User: The site on this bacterial antibiotic biosynthesis monooxygenase mixes nonpolar and charged side chains across helices, a loop and a strand. How can a nanobody cover such a surface without leaving polar groups buried and unpaired?

Target sequence: MPEPLLTVVAELNAAPGKESELRDALLALIAPTRVEDGCVQYDLHESTDTPGQFVFYENWTSRDHLDRHLASPHLEAVKPRFGELLAAPPRILTYTRIG

Starting nanobody: EVQLVESGGRLVRTGGSLRLSCAASGFTPSIDVIGWFRQAPGKEREVVAAIITGYGITWHADFVKGRFTISRDNAKNTVYLQMNSLKPEDTAVYYCAAGAYIPRTGRGAKIYWGQGTQVTVSS

Computed backbone of the complex, before any changes:
């Protein structure tokens, strides 16, 4: 049986003047997320052209593991700050690798 | 097909409250976000609040933080915008919107739009 990982690309774009605060908040998610069950990869990237535009590249064992992550205490702690830190809602898209 | 039907817009006084409703149907697997935009006369349409469905992640624009709350009835495919402490600058047509993601102005993404509901806040 194929066992493809669930890939997540999450884009978060800072509100003007909030680039450093957002960066710090997102960096703080890395360590606690990487020890979660089913987290295969959880990497933060910042745009080379536009400071304050960030992407998480993530791979999870299953949708259920991703759902648990989205309800995790560390993610819940940062969610109330998204209105002030982000210029728009986060863009979160999921993929299944096919190649 | 995706259908979004707003209701609840009306005239209210400054300081008043109003709840907008959006009945949503026909979603495809690629639709993960439902939100509210507003467009004031002569202004560009802008996102007010959004919810990433299935996960309960919400986002509110800073200009409405503390006054507006987006919520979803998981059983009924209905998204609400509770609007408190209304100000004249909140006067706008409010649109329910859905897509795989929602950029600030709705540009550069495939967005399904409702018909709009007028909110007018008098002084």
């Amino acid at each position: 049986m194929p066992e493809p990982l669930l890939t997540v690309v999450a884009e978060l774009n800072a509100a003007p003047g909030k680039e450093s605060e957002l960066r710090d908040a997102l960096l703080a998610l890395i360590a606690p997320t990487r020890v979660e069950d089913g987290c295969v990869q959880y990497d933060l990237h910042e745009s080379t052209d536009t400071p304050g535009q960030f992407v998480f590249y993530e791979n999870w064992t299953s949708r259920d593991h991703l759902d648990r992550h989205l309800a995790s205490p560390h993610l819940e702690a940062v969610k109330p700050r998204f209105g002030e830190l982000l210029a728009a809602p986060p863009r979160i898209l999921t993929y299944t690798r096919i190649g | 097909e995706v259908q979004l039907v707003e209701s609840g817009g009306r005239l209210v006084r400054t300081g008043g409250s109003l709840r907008l409703s959006c009945a949503a149907s026909g979603f495809t697997p690629s639709i993960d976000v439902i939100g509210w935009f507003r467009q004031a006369p002569g202004k560009e349409r802008e996102v007010v609040a959004a919810i990433i469905t299935g996960y309960g992640i919400t986002w509110h624009a800073d200009f409405v933080k503390g006054r507006f709350t987006i919520s979803r009835d998981n059983a009924k495919n209905t998204v609400y915008l509770q609007m408190n402490s209304l100000k004249p600058e909140d006067t706008a047509v409010y649109y329910c919107a859905a897509g795989a993601y929602i950029p600030r102005t709705g540009r550069g993404a495939k967005i399904y739009w409702g018909q709009g509901t007028q909110v007018t806040v008098s002084s």

Expert: Comparing variants helps answer that. Every structure and effect on binding here is computed, not measured. Each design modifies the incumbent, the best so far, beginning with your sequence. Numbering runs sequentially along each chain, without an antibody scheme.

User: Is W to L at binder position 59, in CDR2, predicted to be beneficial, detrimental or neutral?

Expert: Detrimental, by a large predicted margin. W59 lies against target F82, L86, A88 and P89 and hydrogen bonds to the F82 backbone. Leucine is smaller and has no side-chain donor, which may explain why no reliable pose emerges.

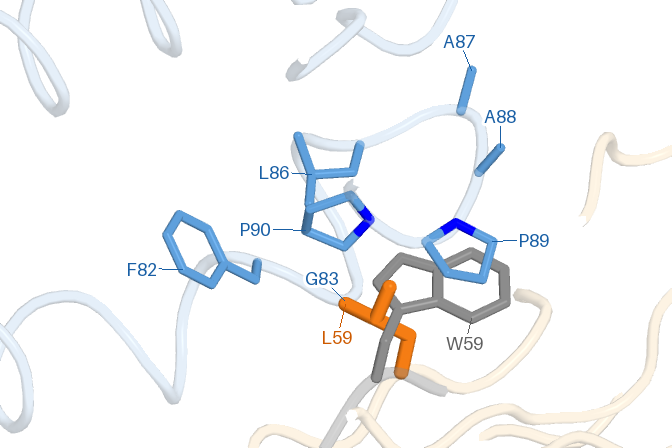
W to L at position 59 near target F82 and L86 to P90, with the old side chain gray, the new one orange and target residues blue. Only one of the repeated predictions is pictured each time, with dashes for its possible hydrogen bonds; the text counts only contacts that most of the models share.

User: With I to Q at position 52 and Y to M at position 101, would predicted binding get stronger?

Expert: No, it is predicted to weaken greatly. In CDR2, I52 touches target P90 and I92, while Y101 in CDR3 rests on target R91. The variant's placement is uncertain, and this pair alone cannot apportion the blame.

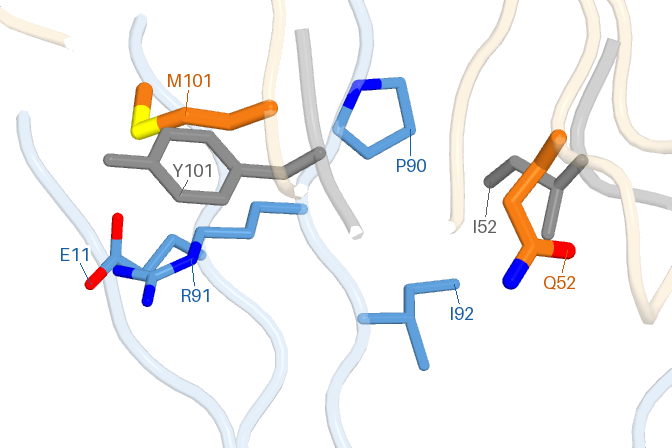
I to Q at position 52 and Y to M at position 101, near target P90, R91 and I92.

User: Is the design with W to I at position 59 expected to bind less well than the incumbent?

Expert: Yes, far less well in the prediction, with no dependable pose. Isoleucine keeps the position nonpolar, so hydrophobicity alone seems insufficient to replace a ring reaching from target F82 to P89.

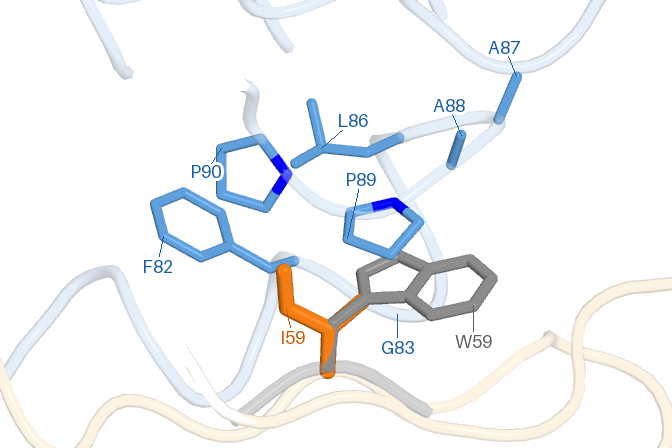
W to I at position 59, overlaid on the incumbent's pose near target F82, L86 and P89.

User: Which label fits Y to I at position 101 together with R to I at position 104?

Expert: Detrimental, the prediction says. Within CDR3, Y101 leans on target R91, and R104 only grazes target A87 and A88. Losing the ring or the charge could matter, but the variant has no trustworthy pose to show which.

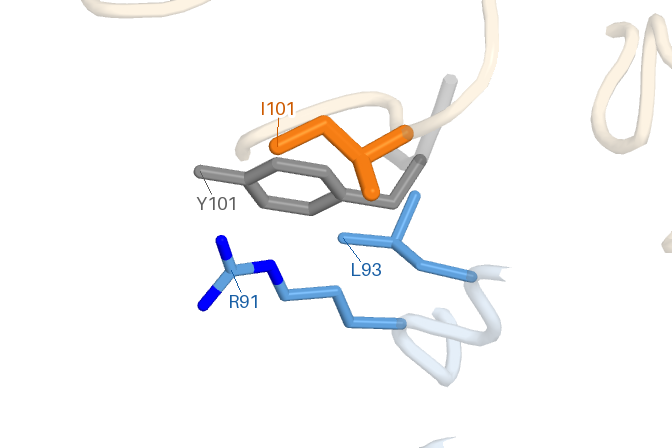
Y to I at position 101, beside target R91 and L93.

User: Would I to L at position 57 strengthen modelled binding?

Expert: No, it is expected to stay about the same, so I57 stays. Both isomers meet target K79 from CDR2, and leucine also reaches target P90 without evident benefit. The position apparently tolerates some reshaping.

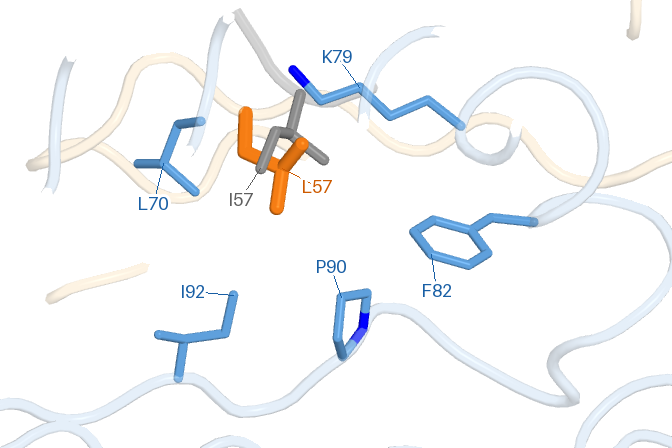
I to L at position 57, among target K79, F82 and P90.

User: Does T in place of I at position 52 leave the binder predicted to bind less well?

Expert: Yes, much less well, and the computed placement is unreliable. Threonine is branched like isoleucine, but shorter and hydroxyl-bearing, probably a poor match for the target's nonpolar P90 and I92.

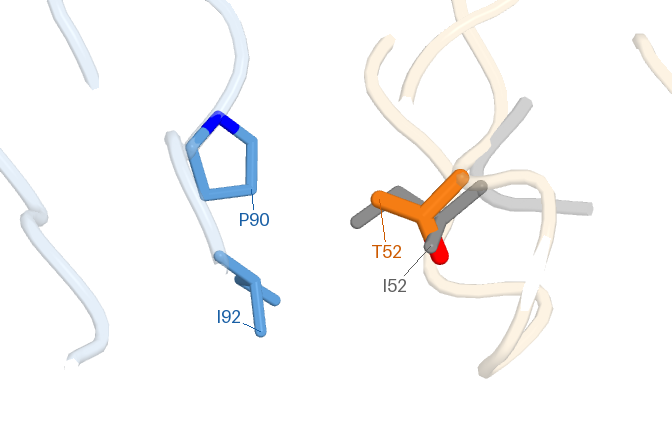
I to T at position 52, beside target P90 and I92.

User: How would you label W to S at position 59?

Expert: Strongly detrimental, as computed. No convincing complex forms. Serine can donate a hydrogen bond, but is probably too short to reach the target's F82 backbone or cover the adjoining loop as tryptophan does.

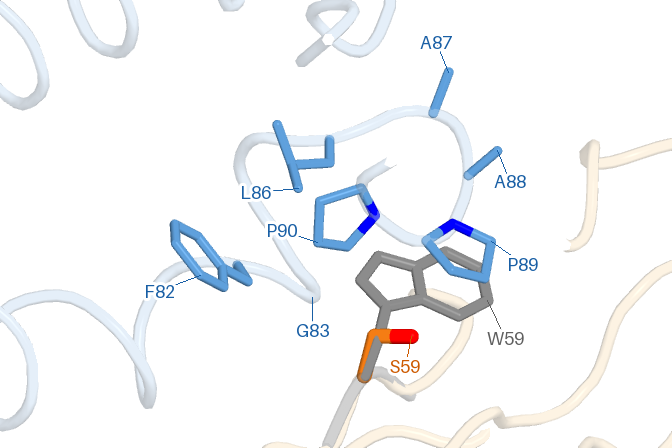
W to S at position 59, overlaid on the incumbent's pose near target F82, A88 and P89.

User: If the binder carried W to E at position 59, would its predicted affinity rise?

Expert: No, predicted affinity falls sharply, and the pose is unresolved. Glutamate would bring negative charge to nonpolar side chains and the backbone carbonyl of target F82, plausibly shedding water without gaining a partner.

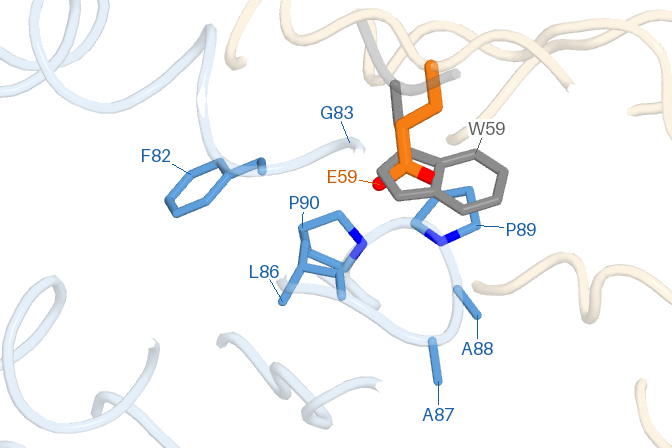
W to E at position 59, near target F82, L86 and P89.

User: Does W to D at position 59 give weaker computed binding than the incumbent?

Expert: Yes, far weaker in the prediction, again without a credible pose. Aspartate has glutamate's charge with less reach. Since uncharged replacements also fail, losing tryptophan's ring is the likelier common cause.

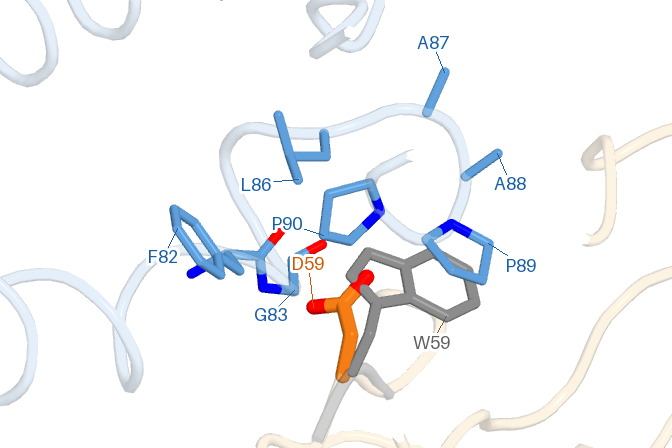
W to D at position 59, overlaid on the incumbent's pose near target F82, L86 and P89.

User: Choose a label for Y to F at position 55, in CDR2.

Expert: Beneficial, with a large predicted gain, and this design becomes the incumbent. Y55 contacts target L70, whereas F55 nestles among L66 and L70 on a helix and I92 and T94 on the strand. Only a hydroxyl is removed, which presumably lets the ring settle into this mostly nonpolar patch without burying a polar group.

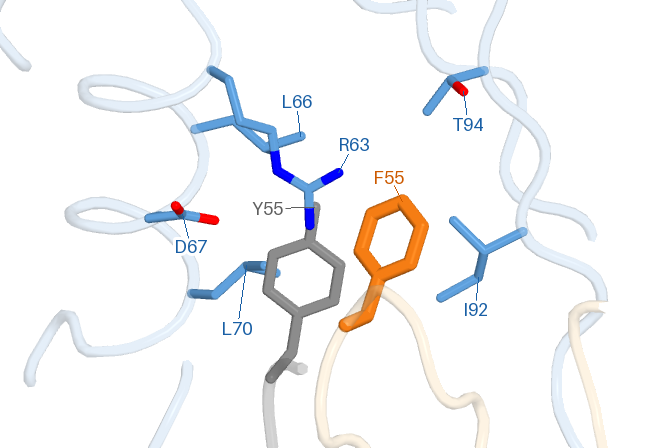
Y to F at position 55, among target L66, L70, I92 and T94.

User: With F55 in place, would I to Q at position 52 make predicted binding stronger?

Expert: No, it is expected to weaken greatly. Q52 loses the contact with target P90 and only brushes I92, and a new contact between binder F55 and target R63 does not compensate. As with threonine, a polar group seems ill suited here.

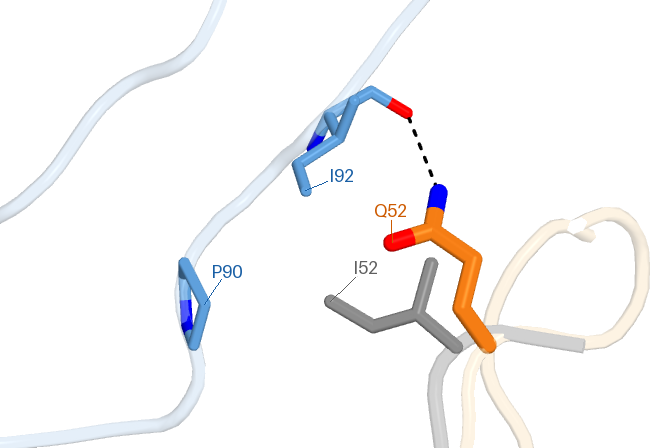
I to Q at position 52, beside target P90 and I92.

User: On this incumbent, does W to I at position 59 lower predicted affinity?

Expert: Yes, steeply, and the modelled complex becomes uncertain. Here W59 touches target F82, G83 and the loop from L86 to P90, keeping its backbone hydrogen bond. F55 apparently cannot make up for losing that anchor.

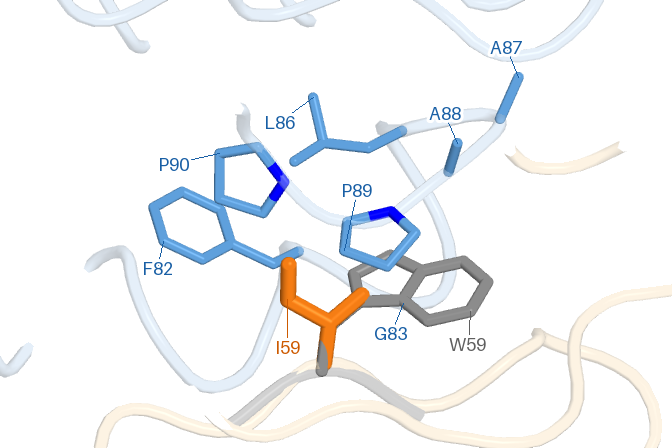
W to I at position 59, overlaid on the incumbent's pose near target F82, G83 and L86 to P90.

User: Is G to Y at position 54 with F to T at position 55 beneficial, detrimental or neutral?

Expert: Heavily detrimental by prediction, with no settled pose. Binder G54 makes a backbone hydrogen bond to target R63, and F55 fills the patch around target L70 and I92. Tyrosine might crowd the CDR2 turn and threonine might leave a gap, but their effects cannot be separated.

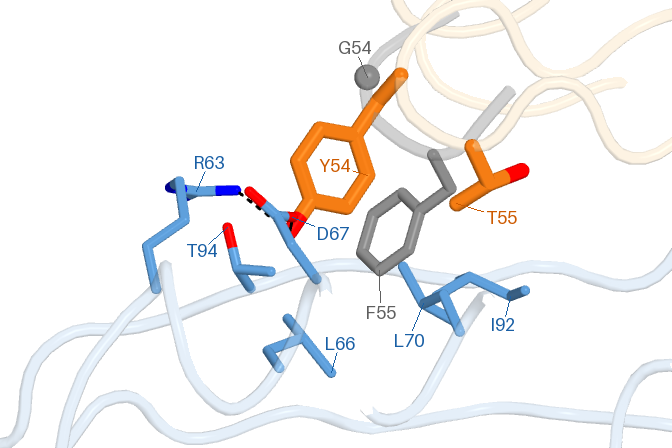
G to Y at position 54 and F to T at position 55, near target R63, L66, L70 and I92.

User: Would I to F at position 102, in CDR3, tighten modelled binding?

Expert: Yes, it is predicted to get stronger, and F102 joins F55 in the incumbent. I102 only skims target A88 and P89, while F102 sits against P89. Aromatic faces pair well with proline rings, a likely reason for the gain.

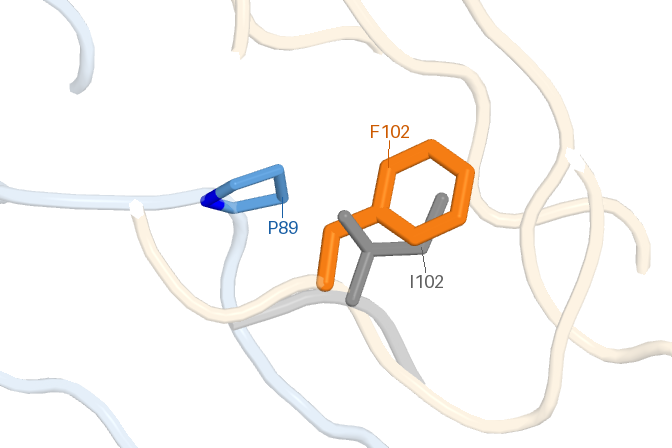
I to F at position 102, beside target P89.

User: Is a design with D to K at position 32 and A to E at position 100 expected to bind less well?

Expert: No, it is predicted to bind better, and both changes carry forward. In CDR1, D32 hardly reaches target L93, while K32 lies against it. In CDR3, A100 has only a glancing contact with target R91, while E100 forms a salt bridge to it and also meets L93. Longer reach and charge pairing plausibly help, though neither change is isolated.

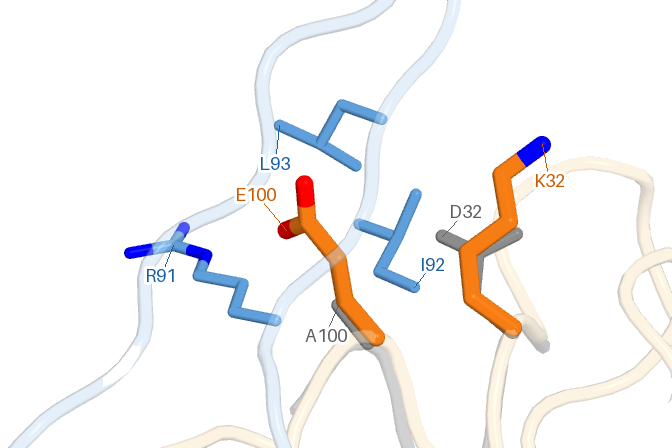
D to K at position 32 and A to E at position 100, along target R91, I92 and L93.

User: What label suits I to L at position 52 with F to L at position 102?

Expert: Neutral in the prediction, so the incumbent stands. L52 retains target P90 and I92, L102 only lightly touches target A88 and P89, and binder F55 gains target R63. Losses and gains may offset each other, but the contacts do not settle that.

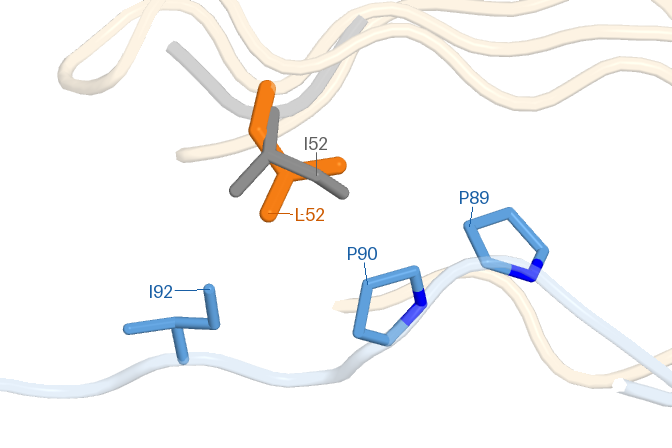
I to L at position 52, near target P89, P90 and I92.

User: Which design ranks best overall?

Expert: The one combining D to K at position 32, Y to F at position 55, A to E at position 100 and I to F at position 102. It is predicted to bind far better than the start, with a confidently modelled interface.

Its sequence is: EVQLVESGGRLVRTGGSLRLSCAASGFTPSIKVIGWFRQAPGKEREVVAAIITGFGITWHADFVKGRFTISRDNAKNTVYLQMNSLKPEDTAVYYCAAGEYFPRTGRGAKIYWGQGTQVTVSS

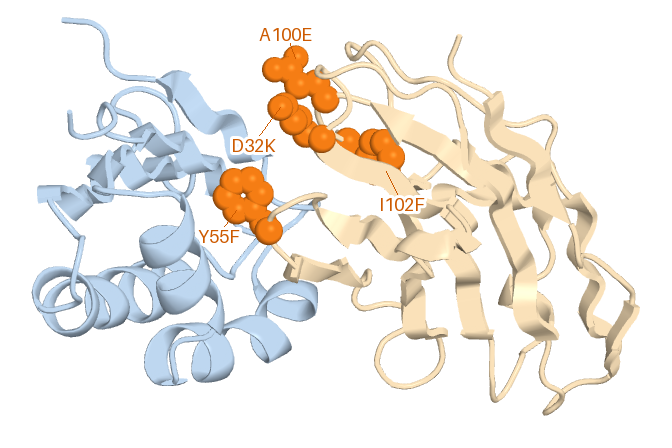
The whole final complex, with the target pale blue, the binder pale orange and side chains that differ from the start as orange spheres.

User: What does this target want from a binder?

Expert: The predictions favor a largely nonpolar CDR2 core. W59 covers the target's loop and hydrogen bonds to its F82 backbone, an aliphatic residue at 52 meets target P90 and I92, and F55 sits among target L70, I92 and T94. Position 57 accepts isoleucine or leucine.

Around that core, they favor F102 on target P89, which binder V47 and A50 also touch, and K32 with E100 along target R91 and L93. The best design also keeps binder G54 bonded to target R63, binder Y101 on target R91, and a salt bridge from framework K65 to target E84, though none is tested alone.

They disfavor smaller replacements for W59, whether nonpolar, polar or acidic, as well as polar side chains at 52 and a hydroxyl on the ring at 55.